The binder covered a surface of the MIP18 family-like domain-containing protein from Acidobacteriota that ran from the N-terminal helix, across a short helix and neighbouring strands, to loops and helical turns near the C-terminus. Aromatic and aliphatic side chains lay there among acidic ones.

Target sequence: MLTEERVWEALATVMDPEIPFSIVDLGLVYGVWVLPPDAVKVQVTLTVRGCPLIHRITDDIREAVSRHTGAKQVAVEVVWDPPWNPAMASPEVQKRMGWA

The binder was a nanobody (VHH), which began as: QVQLVESGGGMVQPGGSLRLSCAASGFAFKYQWMSWVRRAPGKGPEWVSTINGSGSLISYAESVEGRFTISRDNAKNTLYLQMNSLKPEDTALYYCAKAFFFGGSIEFDYWGQGTQVTVSS

Computed backbone of the complex, before any changes:
Amino acid sequence: MLTEERVWEALATVMDPEIPFSIVDLGLVYGVWVLPPDAVKVQVTLTVRGCPLIHRITDDIREAVSRHTGAKQVAVEVVWDPPWNPAMASPEVQKRMGWA
Amino acid sequence: QVQLVESGGGMVQPGGSLRLSCAASGFAFKYQWMSWVRRAPGKGPEWVSTINGSGSLISYAESVEGRFTISRDNAKNTLYLQMNSLKPEDTALYYCAKAFFFGGSIEFDYWGQGTQVTVSS
Repeated sequence: MLTEERVWEALATVMDPEIPFSIVDLGLVYGVWVLPPDAVKVQVTLTVRGCPLIHRITDDIREAVSRHTGAKQVAVEVVWDPPWNPAMASPEVQKRMGWA
Repeated sequence: QVQLVESGGGMVQPGGSLRLSCAASGFAFKYQWMSWVRRAPGKGPEWVSTINGSGSLISYAESVEGRFTISRDNAKNTLYLQMNSLKPEDTALYYCAKAFFFGGSIEFDYWGQGTQVTVSS
């Protein structure tokens, strides 16, 4: 069943290619919307603007969400405002990275 | 369906304290940016505070900073606002809101019915 919770579970499997944590744990996912009957919109940012791996990350998001939820359409919107900063990451990530 | 139910409001004297709660359901609360917003009599909505899903990033309006503390319990799907050193100008209907970003600004797509806070001698 396509649900917001299942979309978040799928996103938790998508890893940042440079920082060894999921995009969820890093706080890179700014929003998730389930659009019935079978569409999903994901709003995401990246740790640096101009990342050459942007298409890899957006493809990974689409693939993970489609596979985990069966969604037929997955729109990934990359946004830069507000800019990501390390305080957006989970407390565990901040501790393990020495950012806190 | 998204539901947000605020509670904990009441009447209190200046300098008093109240703790507001918001019970959330129908969405993935633990990942969601959440806000408190208030509406004083005869005025439009005023943003009070915002907290991200993990609780690692918190911000406050200048008018409440140092007096109010936002927190969340993701195991209970509950958002809190501890309000200390209350002033008459804090009198308002307080809403729990599901927040998102649009054009760099924080916006709200769902609100509760609100809980009334009245500060008067």

Numbering is sequential along each chain and follows no antibody scheme. All structures and mutational effects came from computation, and none was measured in an experiment. Each mutant was compared with the parent sequence, meaning the best design up to that point.

## Mutant 1: Ser56Gly

Ser56Gly, in CDR2, ranked higher than the starting design and was carried forward. The serine had hydrogen-bonded to the backbone of target Ala87 and Ala89, whereas glycine only grazed these residues, Pro91 and Gln94. Binder Leu57, however, gained a backbone-to-backbone hydrogen bond with target Ala87, so glycine's flexibility may have let the loop settle more comfortably.

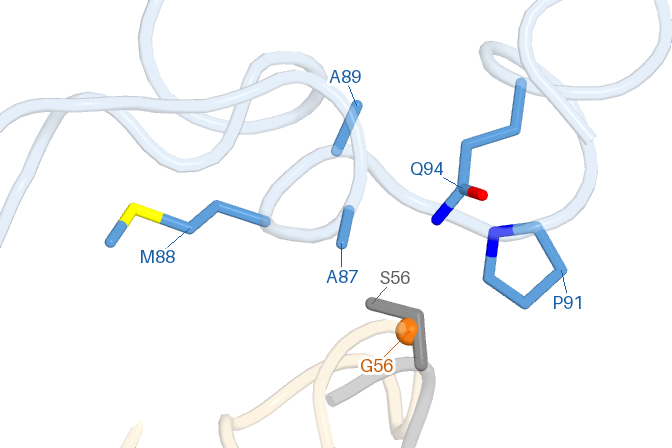
Ser56Gly beside target Ala87, Met88, Ala89, Pro91 and Gln94, with the old residue gray, the new one orange and the target's residues blue. Here and below, any dashes link polar atoms that lie close in one sampled model; the text goes by what most predictions agree on, which may be fewer bonds.

## Mutant 2: Tyr31Val

With Tyr31Val in CDR1, the design ranked far lower, and the mutation was dropped. Tyrosine had rested against target Trp8 and Val24, but the mutant could not be placed reliably on the target. A short, branched side chain probably could not span those two hydrophobic residues.

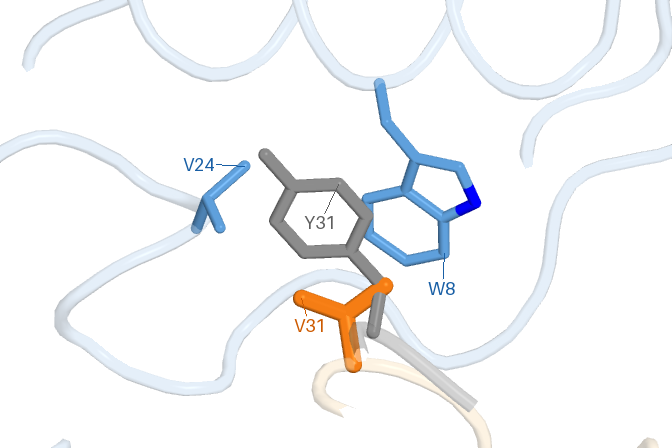
Tyr31Val with target Trp8 and Val24.

## Mutant 3: Tyr31Thr and Gly104Asp

Tyr31Thr in CDR1 and Gly104Asp in CDR3 together ranked far lower, leaving the parent sequence unchanged. No trustworthy arrangement of the complex emerged. Threonine removed the ring that had met target Trp8 and Val24, while aspartate added charge where glycine had skimmed target Asp81 and Pro82. The previous mutant made the missing ring the likelier cause, although this pair could not separate the two effects.

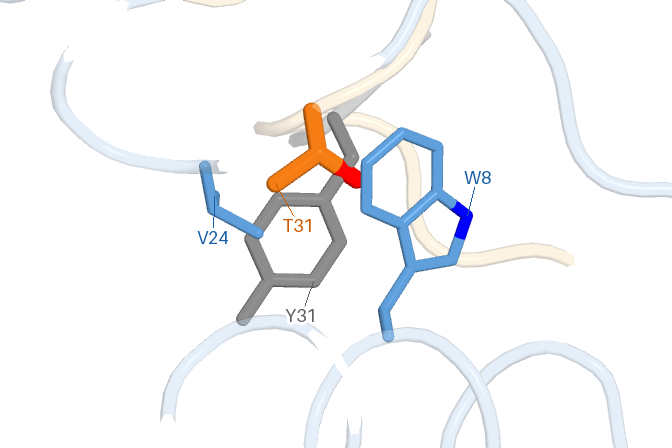
Tyr31Thr with target Trp8 and Val24.

## Mutant 4: Ser54Phe

The CDR2 mutation Ser54Phe ranked far higher and joined the parent sequence. Serine had leaned only on target Ser90, while phenylalanine lay against Val24, Asp25, Ala89, Ser90 and Pro91. The ring thus bridged two separate stretches of the target chain. The added burial presumably outweighed the loss of the backbone hydrogen bond between binder Leu57 and target Ala87.

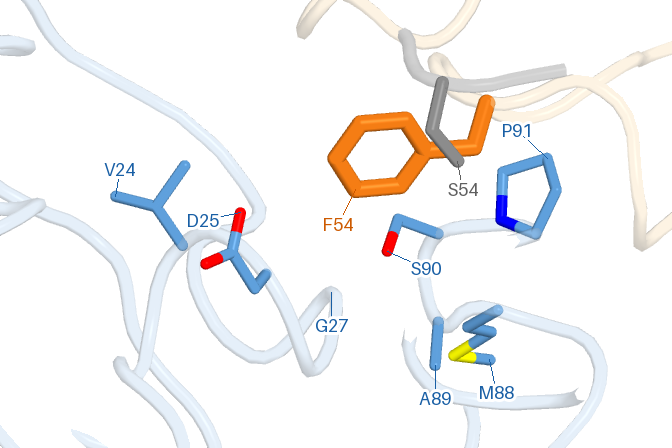
Ser54Phe among target Val24, Asp25, Ala89, Ser90 and Pro91.

## Mutant 5: Asp109Asn

Asp109Asn, in CDR3, left the ranking about the same and was not kept. Aspartate had formed a hydrogen bond with target Trp33, which the similarly sized, neutral asparagine only brushed. Neither that bond nor the negative charge appeared essential.

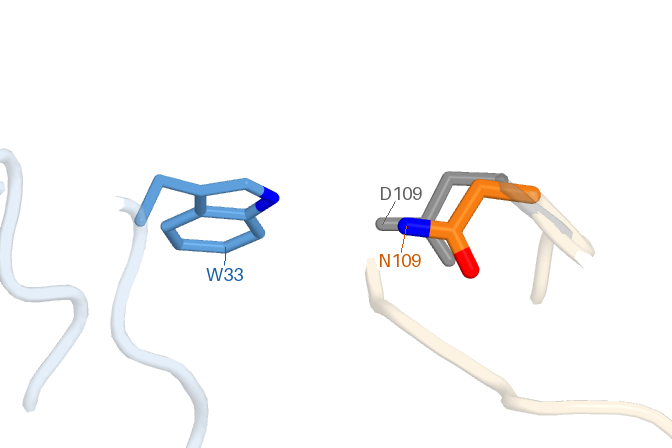
Asp109Asn next to target Trp33.

## Mutant 6: Ala28Val and Glu107Ala

Combining Ala28Val in CDR1 with Glu107Ala in CDR3 gave a design that ranked higher, and both were retained. Valine preserved the backbone hydrogen bond to target Glu4 and the contact with Trp8, and added packing against Glu4 and Glu5. Binder position 107 had no lasting contact with the target before or after. Fuller coverage of the N-terminal helix was a plausible explanation, but neither mutation was tested alone.

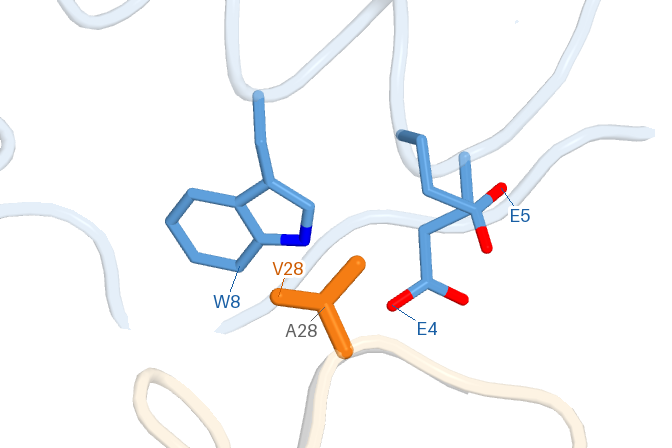
Ala28Val with target Glu4, Glu5 and Trp8.

## Mutant 7: Gly104Asp

On its own, Gly104Asp in CDR3 ranked about level with the parent sequence and was set aside. Like glycine, aspartate made only glancing contact with target Asp81. This tolerance suggested that Tyr31Thr had caused the fall in mutant 3, although the parent sequence had since changed.

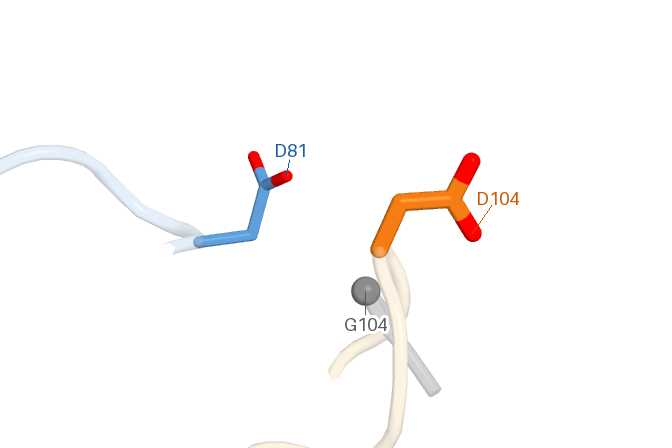
Gly104Asp near target Asp81.

## Mutant 8: Asn52Tyr

Asn52Tyr, in CDR2, ranked far lower and was discarded. Asparagine had hydrogen-bonded to the backbone of target Met88, a residue that tyrosine scarcely touched. Binder Trp33 also lost its contact with target Met88, binder Leu57 with target Asn85, and binder Phe101 with target Tyr30. Losses across all the CDRs suggested that the ring was too bulky and had shifted the binder.

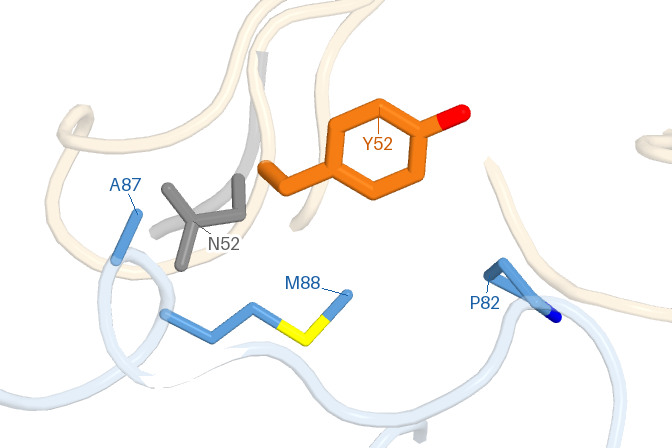
Asn52Tyr with target Pro82, Ala87 and Met88.

## Mutant 9: Phe100Tyr

The ranking hardly moved with Phe100Tyr in CDR3, so phenylalanine stayed. Both rings lay against Trp33 on a target strand, and the extra hydroxyl seemed to bring neither benefit nor cost.

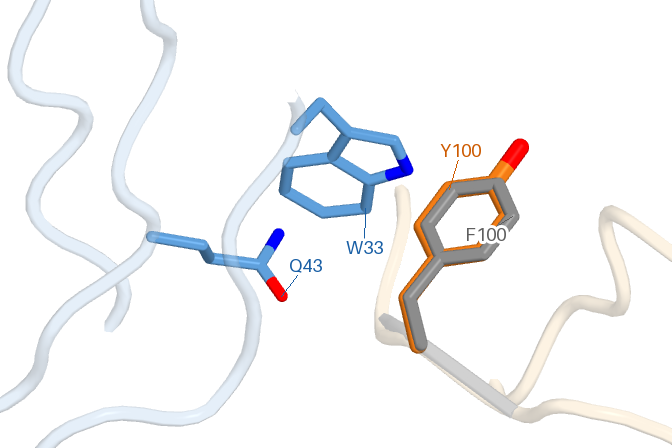
Phe100Tyr beside target Trp33 and Gln43.

## Mutant 10: Tyr31Phe

Tyr31Phe, in CDR1, ranked on a par with the parent sequence and was not adopted. Phenylalanine maintained the contacts with target Trp8 and Val24. Set beside the valine and threonine mutants, this implied that the ring mattered here and the hydroxyl was dispensable.

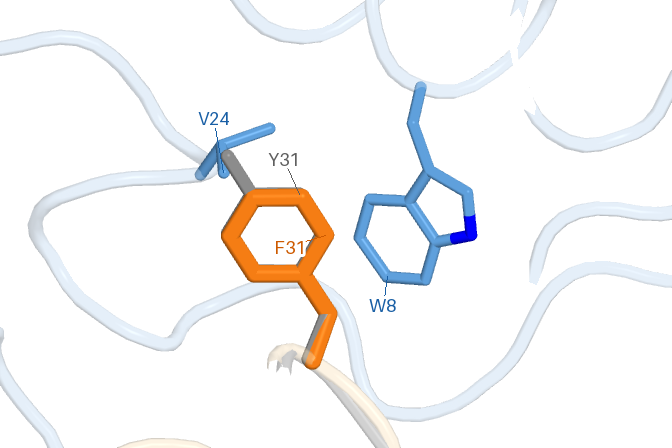
Tyr31Phe with target Trp8 and Val24.

## Mutant 11: Val28Phe

The CDR1 mutation Val28Phe ranked lower, and valine remained. Phenylalanine kept the backbone hydrogen bond to target Glu4 and the contacts with Glu5 and Trp8, but no longer nestled against Glu4. A compact side chain apparently fitted this helix face better than a large ring.

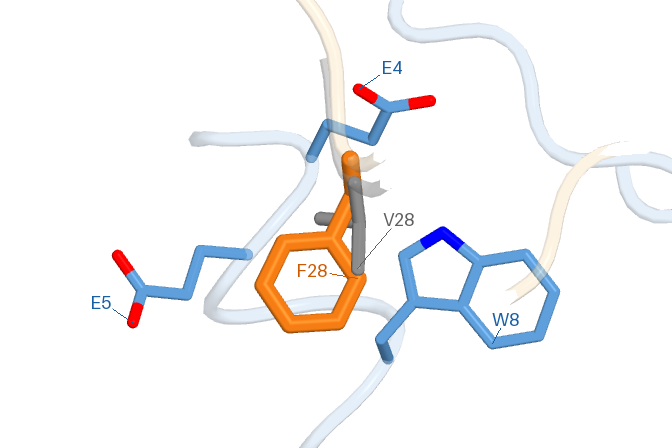
Val28Phe with target Glu4, Glu5 and Trp8.

## Mutant 12: Phe27Tyr

Phe27Tyr, in CDR1, made no appreciable difference to the ranking and was left out. Either residue only grazed target Glu4, and the added hydroxyl found no hydrogen-bonding partner on the target.

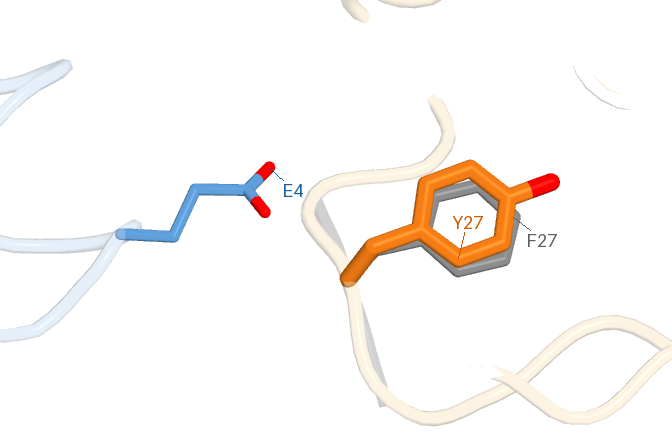
Phe27Tyr near target Glu4.

## Mutant 13: Gly104Arg

With Gly104Arg in CDR3, the design ranked much as before, and glycine was kept. Arginine rested against target Asp81, which glycine had hardly reached. Since neither charge changed the outcome here, the position probably lay at the wet rim of the interface, where water screens charges.

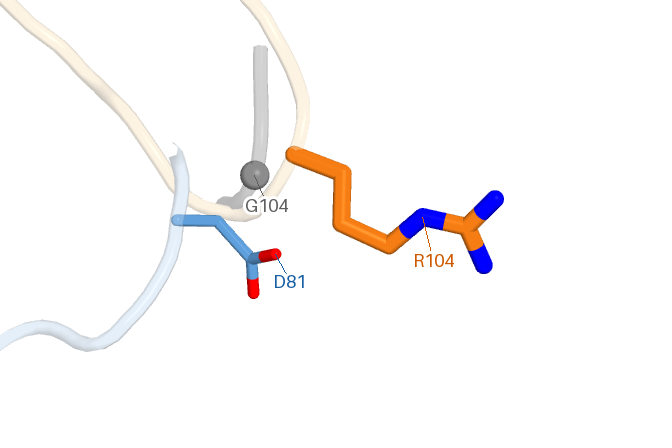
Gly104Arg near target Asp81.

## Mutant 14: Phe101Leu

Phe101Leu, in CDR3, ranked lower and was rejected. Leucine retained the contacts with target Tyr30 and Pro82 and the backbone hydrogen bond to Gln43, and even added packing against Gln43. Elsewhere, binder Trp33 parted from target Met88, binder Leu57 left target Asn85, and binder Asp109 lost its hydrogen bond to target Trp33. The flat ring may have held the binder in an orientation that supported those contacts.

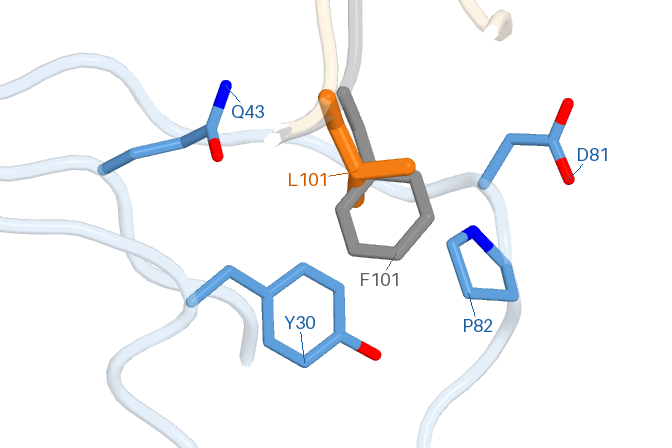
Phe101Leu among target Tyr30, Gln43, Asp81 and Pro82.

## Mutant 15: Phe54His

The CDR2 mutation Phe54His ranked about equal to the parent sequence and did not replace it. Histidine still lay against target Ala89 and Ser90, but exchanged the packing with Val24, Asp25 and Pro91 for a hydrogen bond to the Val24 backbone. That bond may have compensated for the reduced burial, as either ring linked the same two target segments.

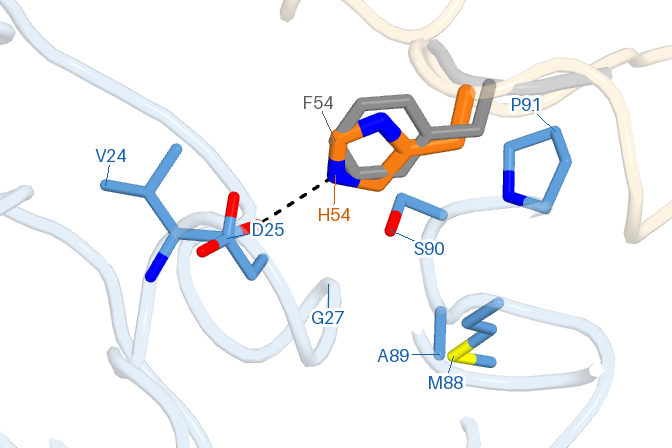
Phe54His among target Val24, Asp25, Ala89, Ser90 and Pro91.

## Mutant 16: Ala99Phe and Asp109Phe

Ala99Phe and Asp109Phe, both in CDR3, ranked far lower as a pair, and neither was kept. Alanine had lightly touched target Tyr30, and aspartate had hydrogen-bonded to target Trp33. Neither new ring made a stable contact with the target, and the binder's own Trp33 came away from target Tyr30. Extra bulk near the base of CDR3 may have distorted the loop, though either mutation could have been responsible.

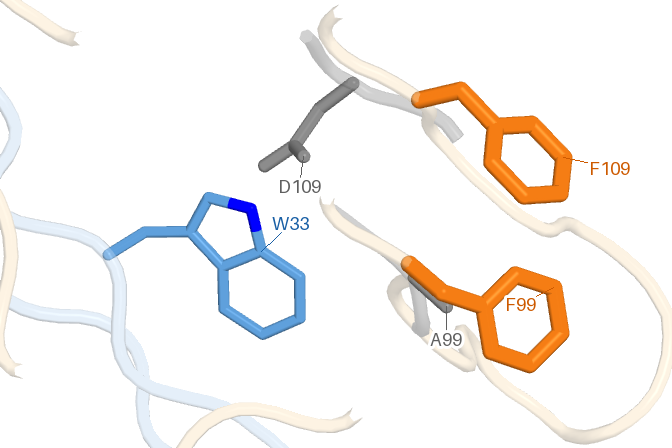
Ala99Phe and Asp109Phe with target Trp33.

## Mutant 17: Trp33Ala and Gly56Trp

The mutant carrying Trp33Ala in CDR1 and Gly56Trp in CDR2 ranked far lower and was dropped. Binder Trp33 had spanned target Tyr30 and Met88, and alanine held neither. The new Trp56 met target Pro91 and Gln94, whereas glycine had only brushed Ala87. Binder Asn52 also lost its hydrogen bond to target Met88, and binder Phe54 lost target Val24 and Asp25. A cavity at position 33, crowding at position 56, or both could explain the result.

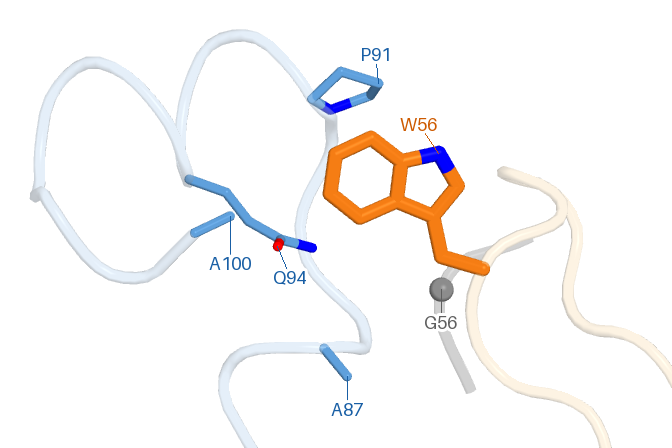
Gly56Trp with target Ala87, Pro91, Gln94 and Ala100.

## Mutant 18: Asp109Arg

Asp109Arg, in CDR3, ranked lower, so aspartate stayed. The hydrogen bond to target Trp33 disappeared, and arginine found no consistent partner on the target. Because asparagine had given up that bond without penalty, arginine's length or positive charge was the more likely cause.

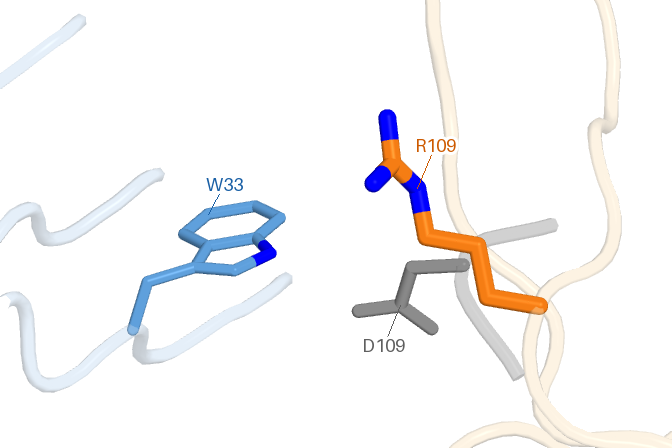
Asp109Arg next to target Trp33.

## The resulting design and the target's preferences

The best design overall was mutant 6, which carried Ala28Val, Ser54Phe, Ser56Gly and Glu107Ala. It ranked far higher than the starting design, and its interface was predicted with confidence.

Final sequence: QVQLVESGGGMVQPGGSLRLSCAASGFVFKYQWMSWVRRAPGKGPEWVSTINGFGGLISYAESVEGRFTISRDNAKNTLYLQMNSLKPEDTALYYCAKAFFFGGSIAFDYWGQGTQVTVSS

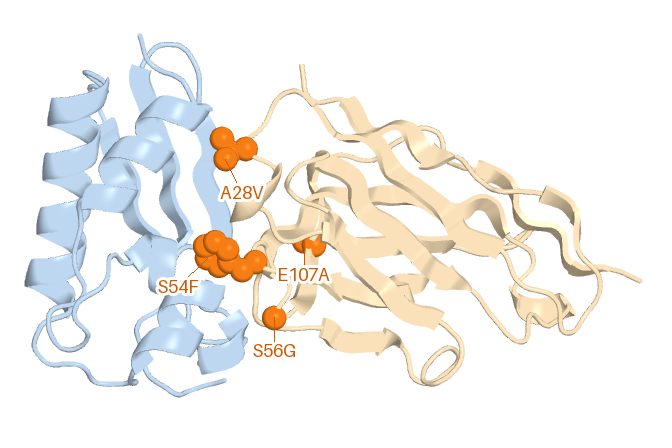
The whole final complex, with the target pale blue, the binder pale orange and the side chains that differ from the start as orange spheres.

The predictions favored aromatic rings over the target's hydrophobic patches. Binder position 31 took tyrosine or phenylalanine against target Trp8 and Val24. At binder position 54, the site of the largest gain, phenylalanine or histidine bridged target Val24 and the segment around Ser90. Binder position 101 preferred phenylalanine to leucine against target Tyr30 and Pro82, while position 100 accepted phenylalanine or tyrosine against target Trp33. Binder Trp33 covered target Tyr30 and Met88 and looked worth preserving, although it was never mutated alone.

Around those rings, the predictions favored smaller binder residues: valine at 28 against the target's N-terminal helix, asparagine at 52 for the backbone of target Met88, glycine at 56, and aspartate or asparagine at 109. Positions 27 and 104 tolerated the mutations tried but offered no gain. The changes to avoid, for predicted binding, were short branched residues at 31, large rings at 28 or 52, leucine at 101, arginine at 109, and the pairs Ala99Phe with Asp109Phe and Trp33Ala with Gly56Trp.